Q: An arginine juts from a sheet of the bacterial acyl-coenzyme A thioesterase THEM4, facing the strands of an 87-residue minibinder.
The target sequence is: MSEQKAIQDQIPGNHCFGCGPENERGLRIKSYWDGEDKTRCEFLPLPHHNAGPQQYLNGGIIATVIDCHTVCTAIADAYRQAGRDPGTGDKIWYATGKLEVNYRAPAAIDKPVILEATIIERSNRKTLLHCTLYSSGRVCATAEVVAVRVPDNW
The starting binder is: MREVTEEELNEIMRRMLRLAKRRKVFEADFKAYANSKGNLYFVAYIEFMDGEAVFEEVIIKNLSKKEMKRILKEFRGFAKEVKALVQ

Here is the predicted structure of the unmutated complex.
Amino acid sequence: MSEQKAIQDQIPGNHCFGCGPENERGLRIKSYWDGEDKTRCEFLPLPHHNAGPQQYLNGGIIATVIDCHTVCTAIADAYRQAGRDPGTGDKIWYATGKLEVNYRAPAAIDKPVILEATIIERSNRKTLLHCTLYSSGRVCATAEVVAVRVPDNW
Amino acid sequence: MREVTEEELNEIMRRMLRLAKRRKVFEADFKAYANSKGNLYFVAYIEFMDGEAVFEEVIIKNLSKKEMKRILKEFRGFAKEVKALVQ
């Protein structure tokens, strides 16, 4: 069985704090296809990613991983819709147009979080996604994301 | 999201409504999305006053426009009933 490569590892030149493989001081999350319109990311926080209460994951880090996971999903989807492997040919890139996060329960700092994103709708310029972040089987955050395709000169 | 039939979605809504009538509801949030391929995405969250919650996220695929309208009407009725129970 072949191992699936992470979406982020297939697209060069990504220095994002959240998902850039080339940002050694970032979170460097890895996202994988997990069905036709679904992706999954598992992220294990480090102790300094804490909230005010040190036992919990910072809400801003939660938002960051959701944002990056969903926008990278939109990028990978656009390559796929064009019949191209991610990172091949002319660059396809997306930026966040809207990020709405609902925090449902705290996530422990010392447990992995699982993100599951679903592509709801796609168009030439925008992709609508839903994302749920889980910790220990409990929903900790849900999100609605609009990812916006950007021009080549970004 | 897991794929379900309309019958399974109806059972989810009925179960959530029964829970909402039995227990004190702190917060309820419901979203439904219809896409151009005839898919309906349903996301439902109910949190009770004791901090426990129920959460469902499901998809029904390949609905006709008639089926979509009917299901969305039922969803609106369900959502209205549960939201009326929020403390």
How do they meet?

A: That arginine, target R104, meets binder E27, D29 and Y45, while the rest of the binder's sheet covers neighbouring target strands. All structures and outcomes here are computed, not measured. Each variant is compared with the parent sequence, meaning the best design so far.

Q: Claim: the binder's Y41→T variant and the parent sequence bind about equally. True or false?

A: False; the variant is predicted to bind worse. On the binder's second strand, Y41 rests against target T118 and I120. Threonine keeps only I120, probably for lack of reach.

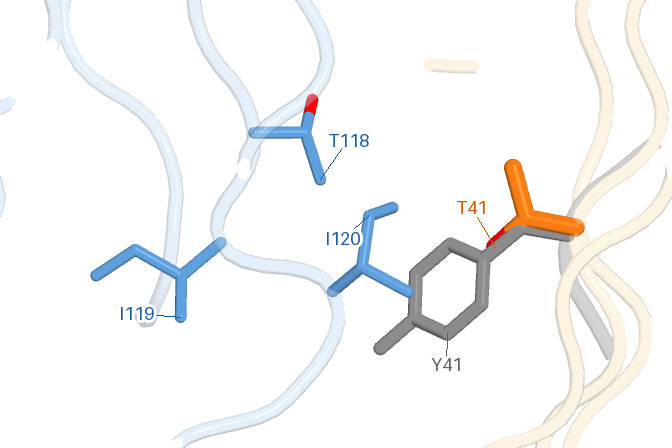
Y41→T is shown with the old side chain gray, the new one orange, and target T118, I119 and I120 blue. The close-ups each come from a single predicted structure, whose polar contacts are dashed; the text goes by what most predictions agree on, which may be fewer bonds.

Q: Would Y33→N count as an affinity-maturing swap?

A: No, it sharply erodes predicted affinity. Y33, on the first strand, lies against target I120 and E144 and hydrogen-bonds to the latter. With asparagine, no reliable binding arrangement emerges, suggesting that a small polar group cannot replace the ring.

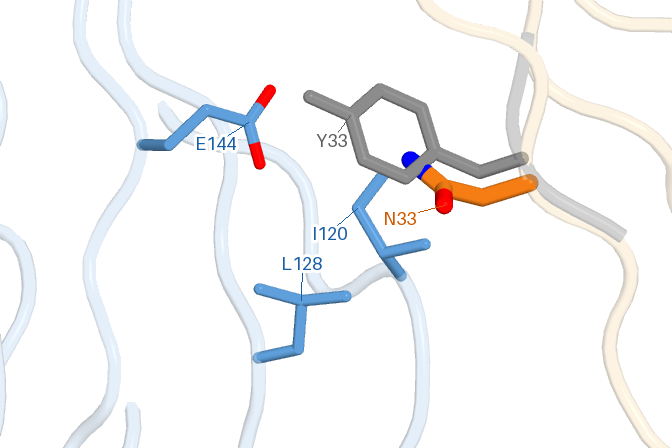
Y33→N is shown with target I120, L128 and E144.

Q: Is the variant with Y33→A and Y41→T a stronger binder?

A: No, it is predicted to be far weaker. Both rings covering target I120 are gone, and the binder cannot be placed with confidence. The alanine's own share of the loss is not isolated.

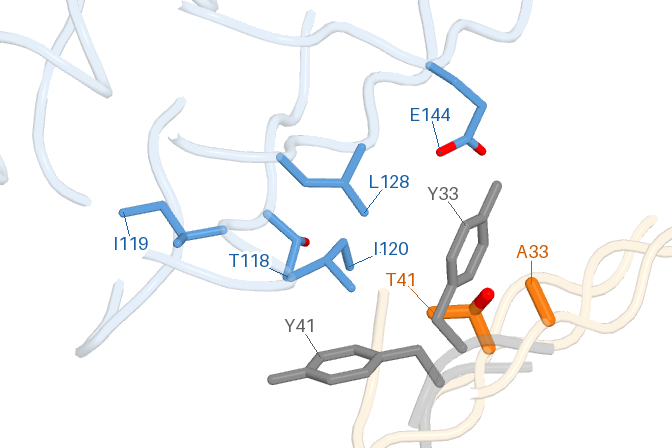
Y33→A and Y41→T are shown with target T118, I120, L128 and E144.

Q: What does E57→F do to binding?

A: It strengthens predicted binding and enters the parent sequence. E57, on the third strand, hydrogen-bonds to target H130, T132 and Y134 but sits near negatively charged target E116. Phenylalanine instead lies against target T118 and H130. Relief from repulsion and the new packing plausibly outweigh the lost bonds.

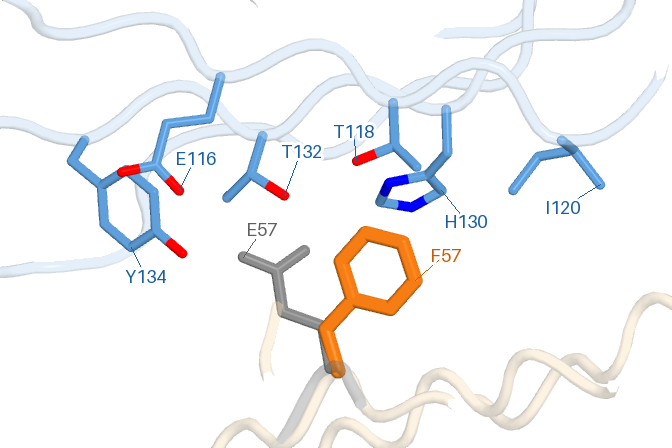
E57→F is shown with target E116, T118, H130, T132 and Y134.

Q: Does Y45→D disrupt association with the target?

A: Yes, modelled association is severely disrupted. Y45, on the second strand, leans on target R104. Aspartate offers a complementary charge, yet the variant has no dependable pose, so the ring's broad surface seems to matter more.

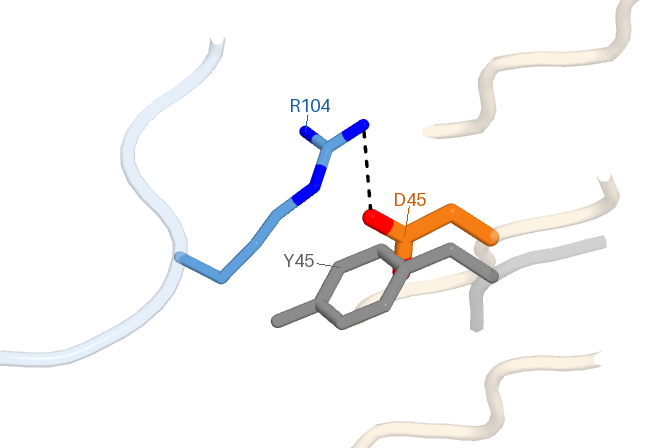
Y45→D is shown with target R104.

Q: Can you tell me whether F55→Y damages the interface?

A: Yes, binding is expected to suffer. F55, on the third strand, sits against target T132, V139 and T142. Tyrosine keeps that packing and adds hydrogen bonds to target H130 and T132, while binder K31 loses a salt bridge to target E144. The new bonds may not repay the cost of burying a hydroxyl in these surroundings.

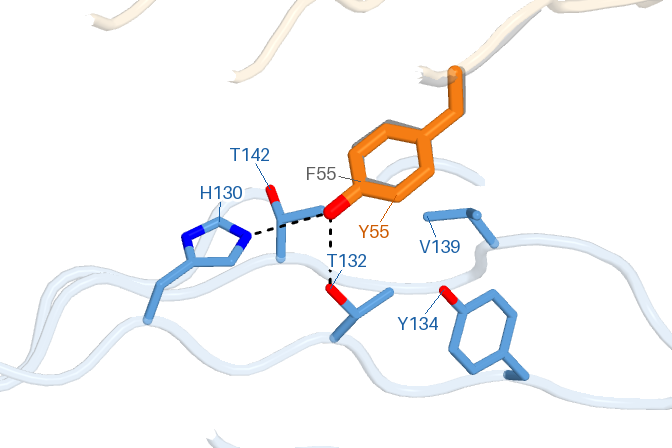
F55→Y is shown with target H130, T132, V139 and T142.

Q: Claim: a variant with S36→V and K37→D binds about as well as the parent sequence. True or false?

A: False; predicted binding is far worse, with no trustworthy placement. In this binder loop, S36 hydrogen-bonds to target E121 through backbone and side chain, while K37 sits near like-charged target R122. Valine lacks the hydroxyl, and aspartate might repel target E121, but neither swap can be blamed alone.

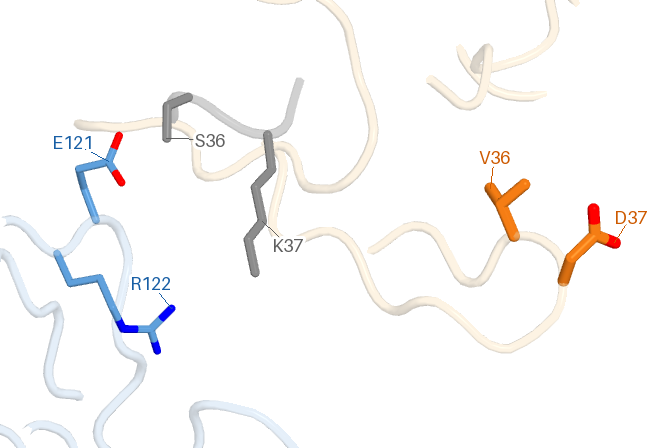
S36→V and K37→D are shown with target E121 and R122, the variant laid onto the earlier design's pose.

Q: Would E27→A with D29→S mature affinity?

A: No, computed affinity stays about flat, and the parent sequence stands. Both first-strand acids form salt bridges with target R104. Alanine makes no lasting contact, while serine hydrogen-bonds to the arginine. Those bridges apparently add little net benefit.

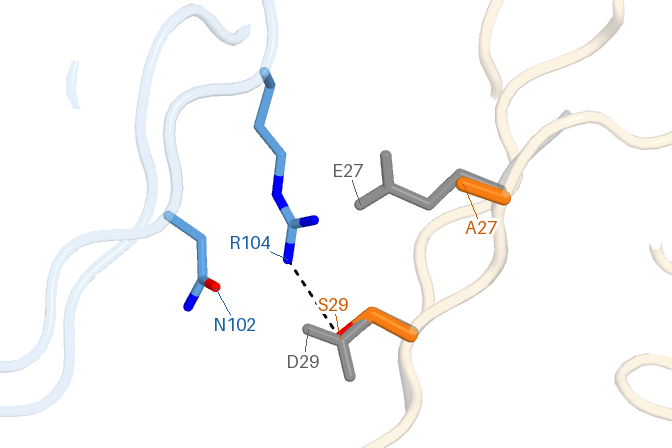
E27→A and D29→S are shown with target N102 and R104.

Q: Is the G51→Y variant a stronger binder?

A: No, it is predicted to be weaker. Either residue at this third-strand position makes a backbone hydrogen bond to target R138, so the contacts do not explain the loss. Glycine's backbone freedom may matter.

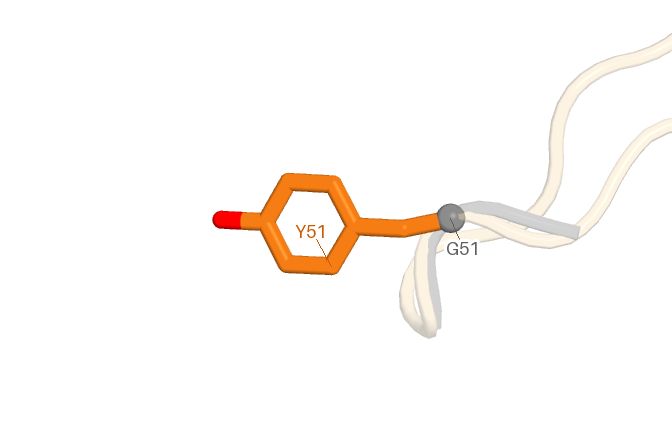
G51→Y is shown with no target residue close enough to draw.

Q: What do E27→R and F57→L together do to binding?

A: They greatly weaken predicted binding. Arginine gives up the salt bridge to target R104 and merely grazes it and target Y103. Leucine loses the ring's packing against target T118 and H130, only brushing H130, T132 and Y134. Charge repulsion and a looser fit could both contribute.

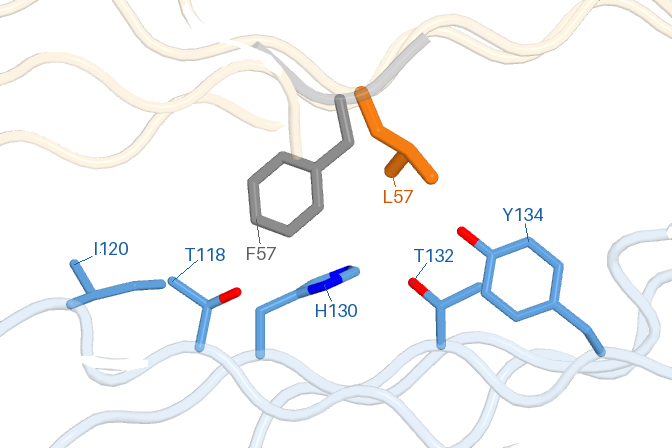
F57→L is shown with target T118, H130, T132 and Y134.

Q: Does F55→I disrupt association?

A: Yes, severely, in the prediction. Isoleucine still reaches target V139 but loses target T132 and T142. Being hydrophobic seems insufficient here without the span of a flat ring.

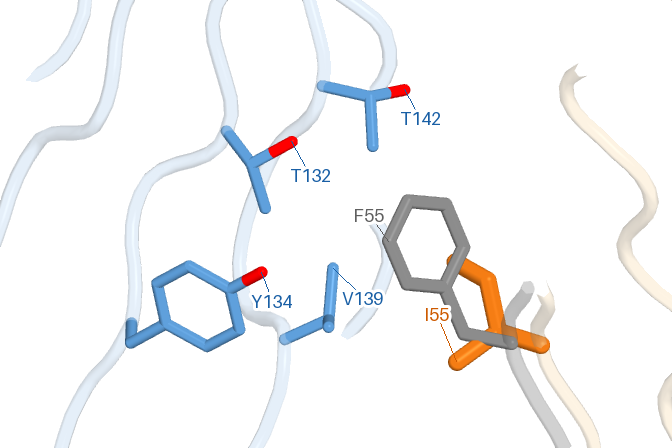
F55→I is shown with target T132, Y134, V139 and T142.

Q: Can you say whether V43→E damages the interface?

A: No, it is expected to benefit binding, and it joins F57 in the parent sequence. On the second strand, V43 simply touches target H130. Glutamate hydrogen-bonds to that histidine, forms a salt bridge with target R104 and rests on target T142. Its length and charge appear to suit these polar neighbours.

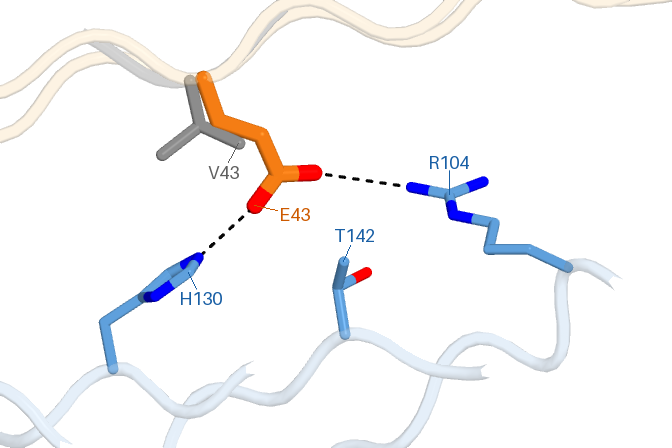
V43→E is shown with target R104, H130 and T142.

Q: Claim: with E43 present, the F55→Y variant and the parent sequence bind about equally. True or false?

A: True, about equally by prediction, so F55 stays. Tyrosine again keeps the packing and hydrogen-bonds to target H130 and T132, but binder E43 loses its bridge to target R104. Gains and losses may cancel. The same swap is unfavourable alongside binder V43, so its effect appears to depend on its neighbours.

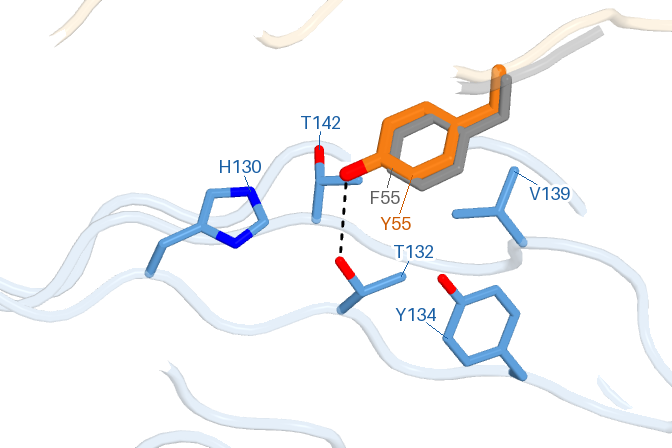
F55→Y is shown with target H130, T132, Y134, V139 and T142.

Q: Would S36→A with E43→N be considered affinity-maturing?

A: No, predicted affinity falls steeply, and no convincing complex forms. Alanine removes the hydroxyl that bonds to target E121, and asparagine removes the charge that pairs with target R104. Their effects cannot be separated here.

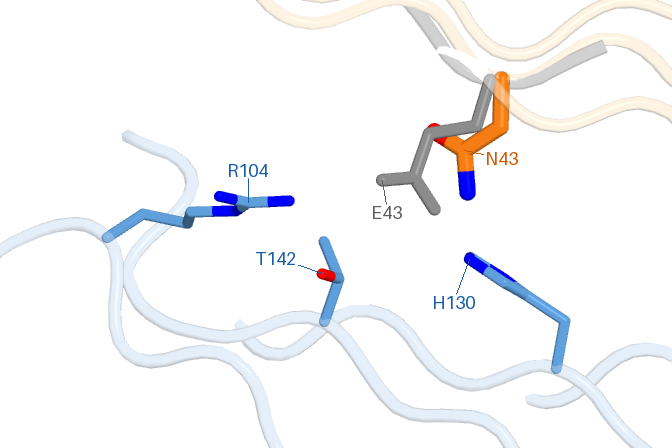
E43→N is shown with target R104, H130 and T142.

Q: Is a variant with S36→N and Y45→D a stronger binder?

A: No, it is modelled as far weaker. N36 keeps only the backbone bond to target E121. D45 bridges to target R104 but loses tyrosine's contacts with target V139 and R138, and binder E27 loses its own bridge to the arginine. Y45→D is already damaging alone in an earlier parent sequence, so the asparagine's role is uncertain.

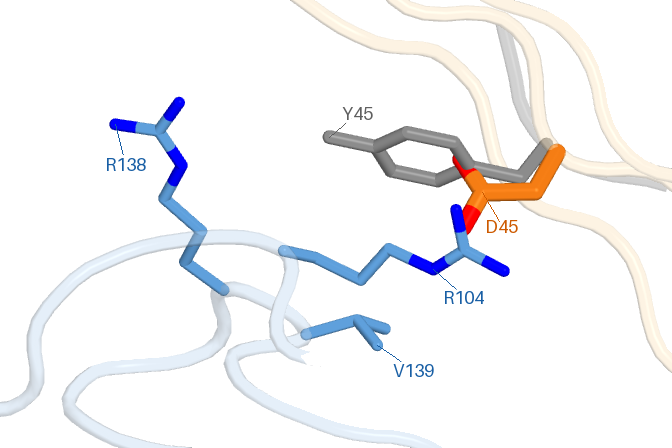
Y45→D is shown with target R104, R138 and V139.

Q: What do M1→G and D29→S do to binding?

A: They strengthen predicted binding, and both enter the parent sequence. At the binder's N-terminus, methionine's packing against target K38 and T118 gives way to a backbone hydrogen bond to K38. S29 replaces a salt bridge to target R104 with a hydrogen bond. Neither swap appears alone, so the credit belongs to the pair, and the contacts offer no clear reason for the gain.

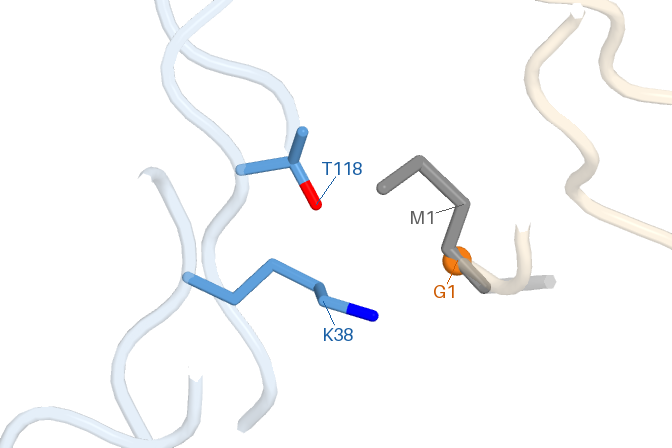
M1→G is shown with target K38 and T118.

Q: Can you tell me whether Y45→D damages the interface of this parent sequence?

A: Yes, binding is expected to suffer greatly. Aspartate still touches target R104 and forms a salt bridge with it, but loses target V139. Again, charge pairing seems a poor substitute for a ring at this position.

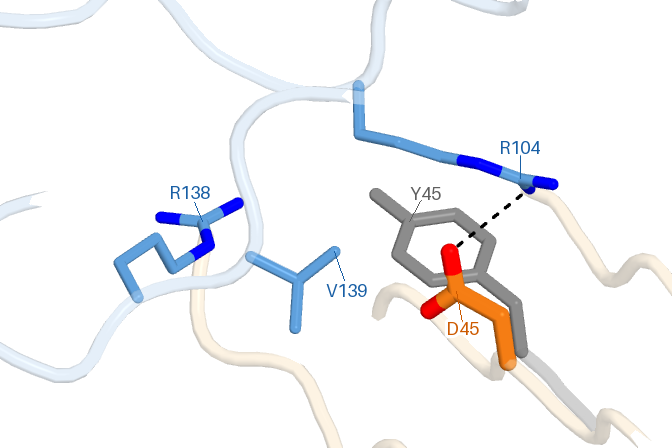
Y45→D is shown beside target R104, R138 and V139.

Q: Which design comes out best overall?

A: The one carrying M1→G, D29→S, V43→E and E57→F. It is predicted to bind far better than the start, with a confidently modelled interface.
Its sequence is: GREVTEEELNEIMRRMLRLAKRRKVFEASFKAYANSKGNLYFEAYIEFMDGEAVFEFVIIKNLSKKEMKRILKEFRGFAKEVKALVQ

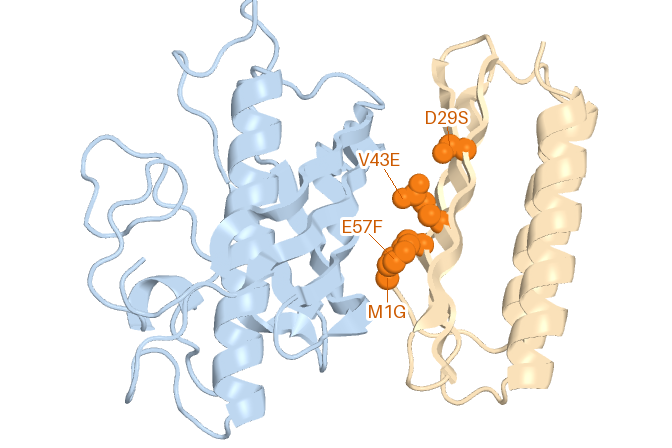
The final complex is shown with the target pale blue, the binder pale orange, and side chains that differ from the start as orange spheres.

Q: So what does this target want from a binder?

A: The predictions favour aromatic rings spread across its sheet: binder Y33 over target I120 and E144, Y41 over target T118 and I120, Y45 over target R104 and V139, F55 over target T132, V139 and T142, and F57 over target T118 and H130. Among these rings, they favour a glutamate at binder position 43 that reaches target R104 and H130.

At the edges, they favour keeping binder G51. Binder S36 against target E121, and G1 together with S29, also look useful, though that evidence comes only from paired swaps.

They disfavour shrinking the rings, especially trading binder Y45 for aspartate, and leaving an acid at binder position 57 near target E116. A hydroxyl on the ring at binder position 55 brings no predicted gain. An extra hydrogen bond or salt bridge is worth weighing against the packing and neighbouring contacts it displaces.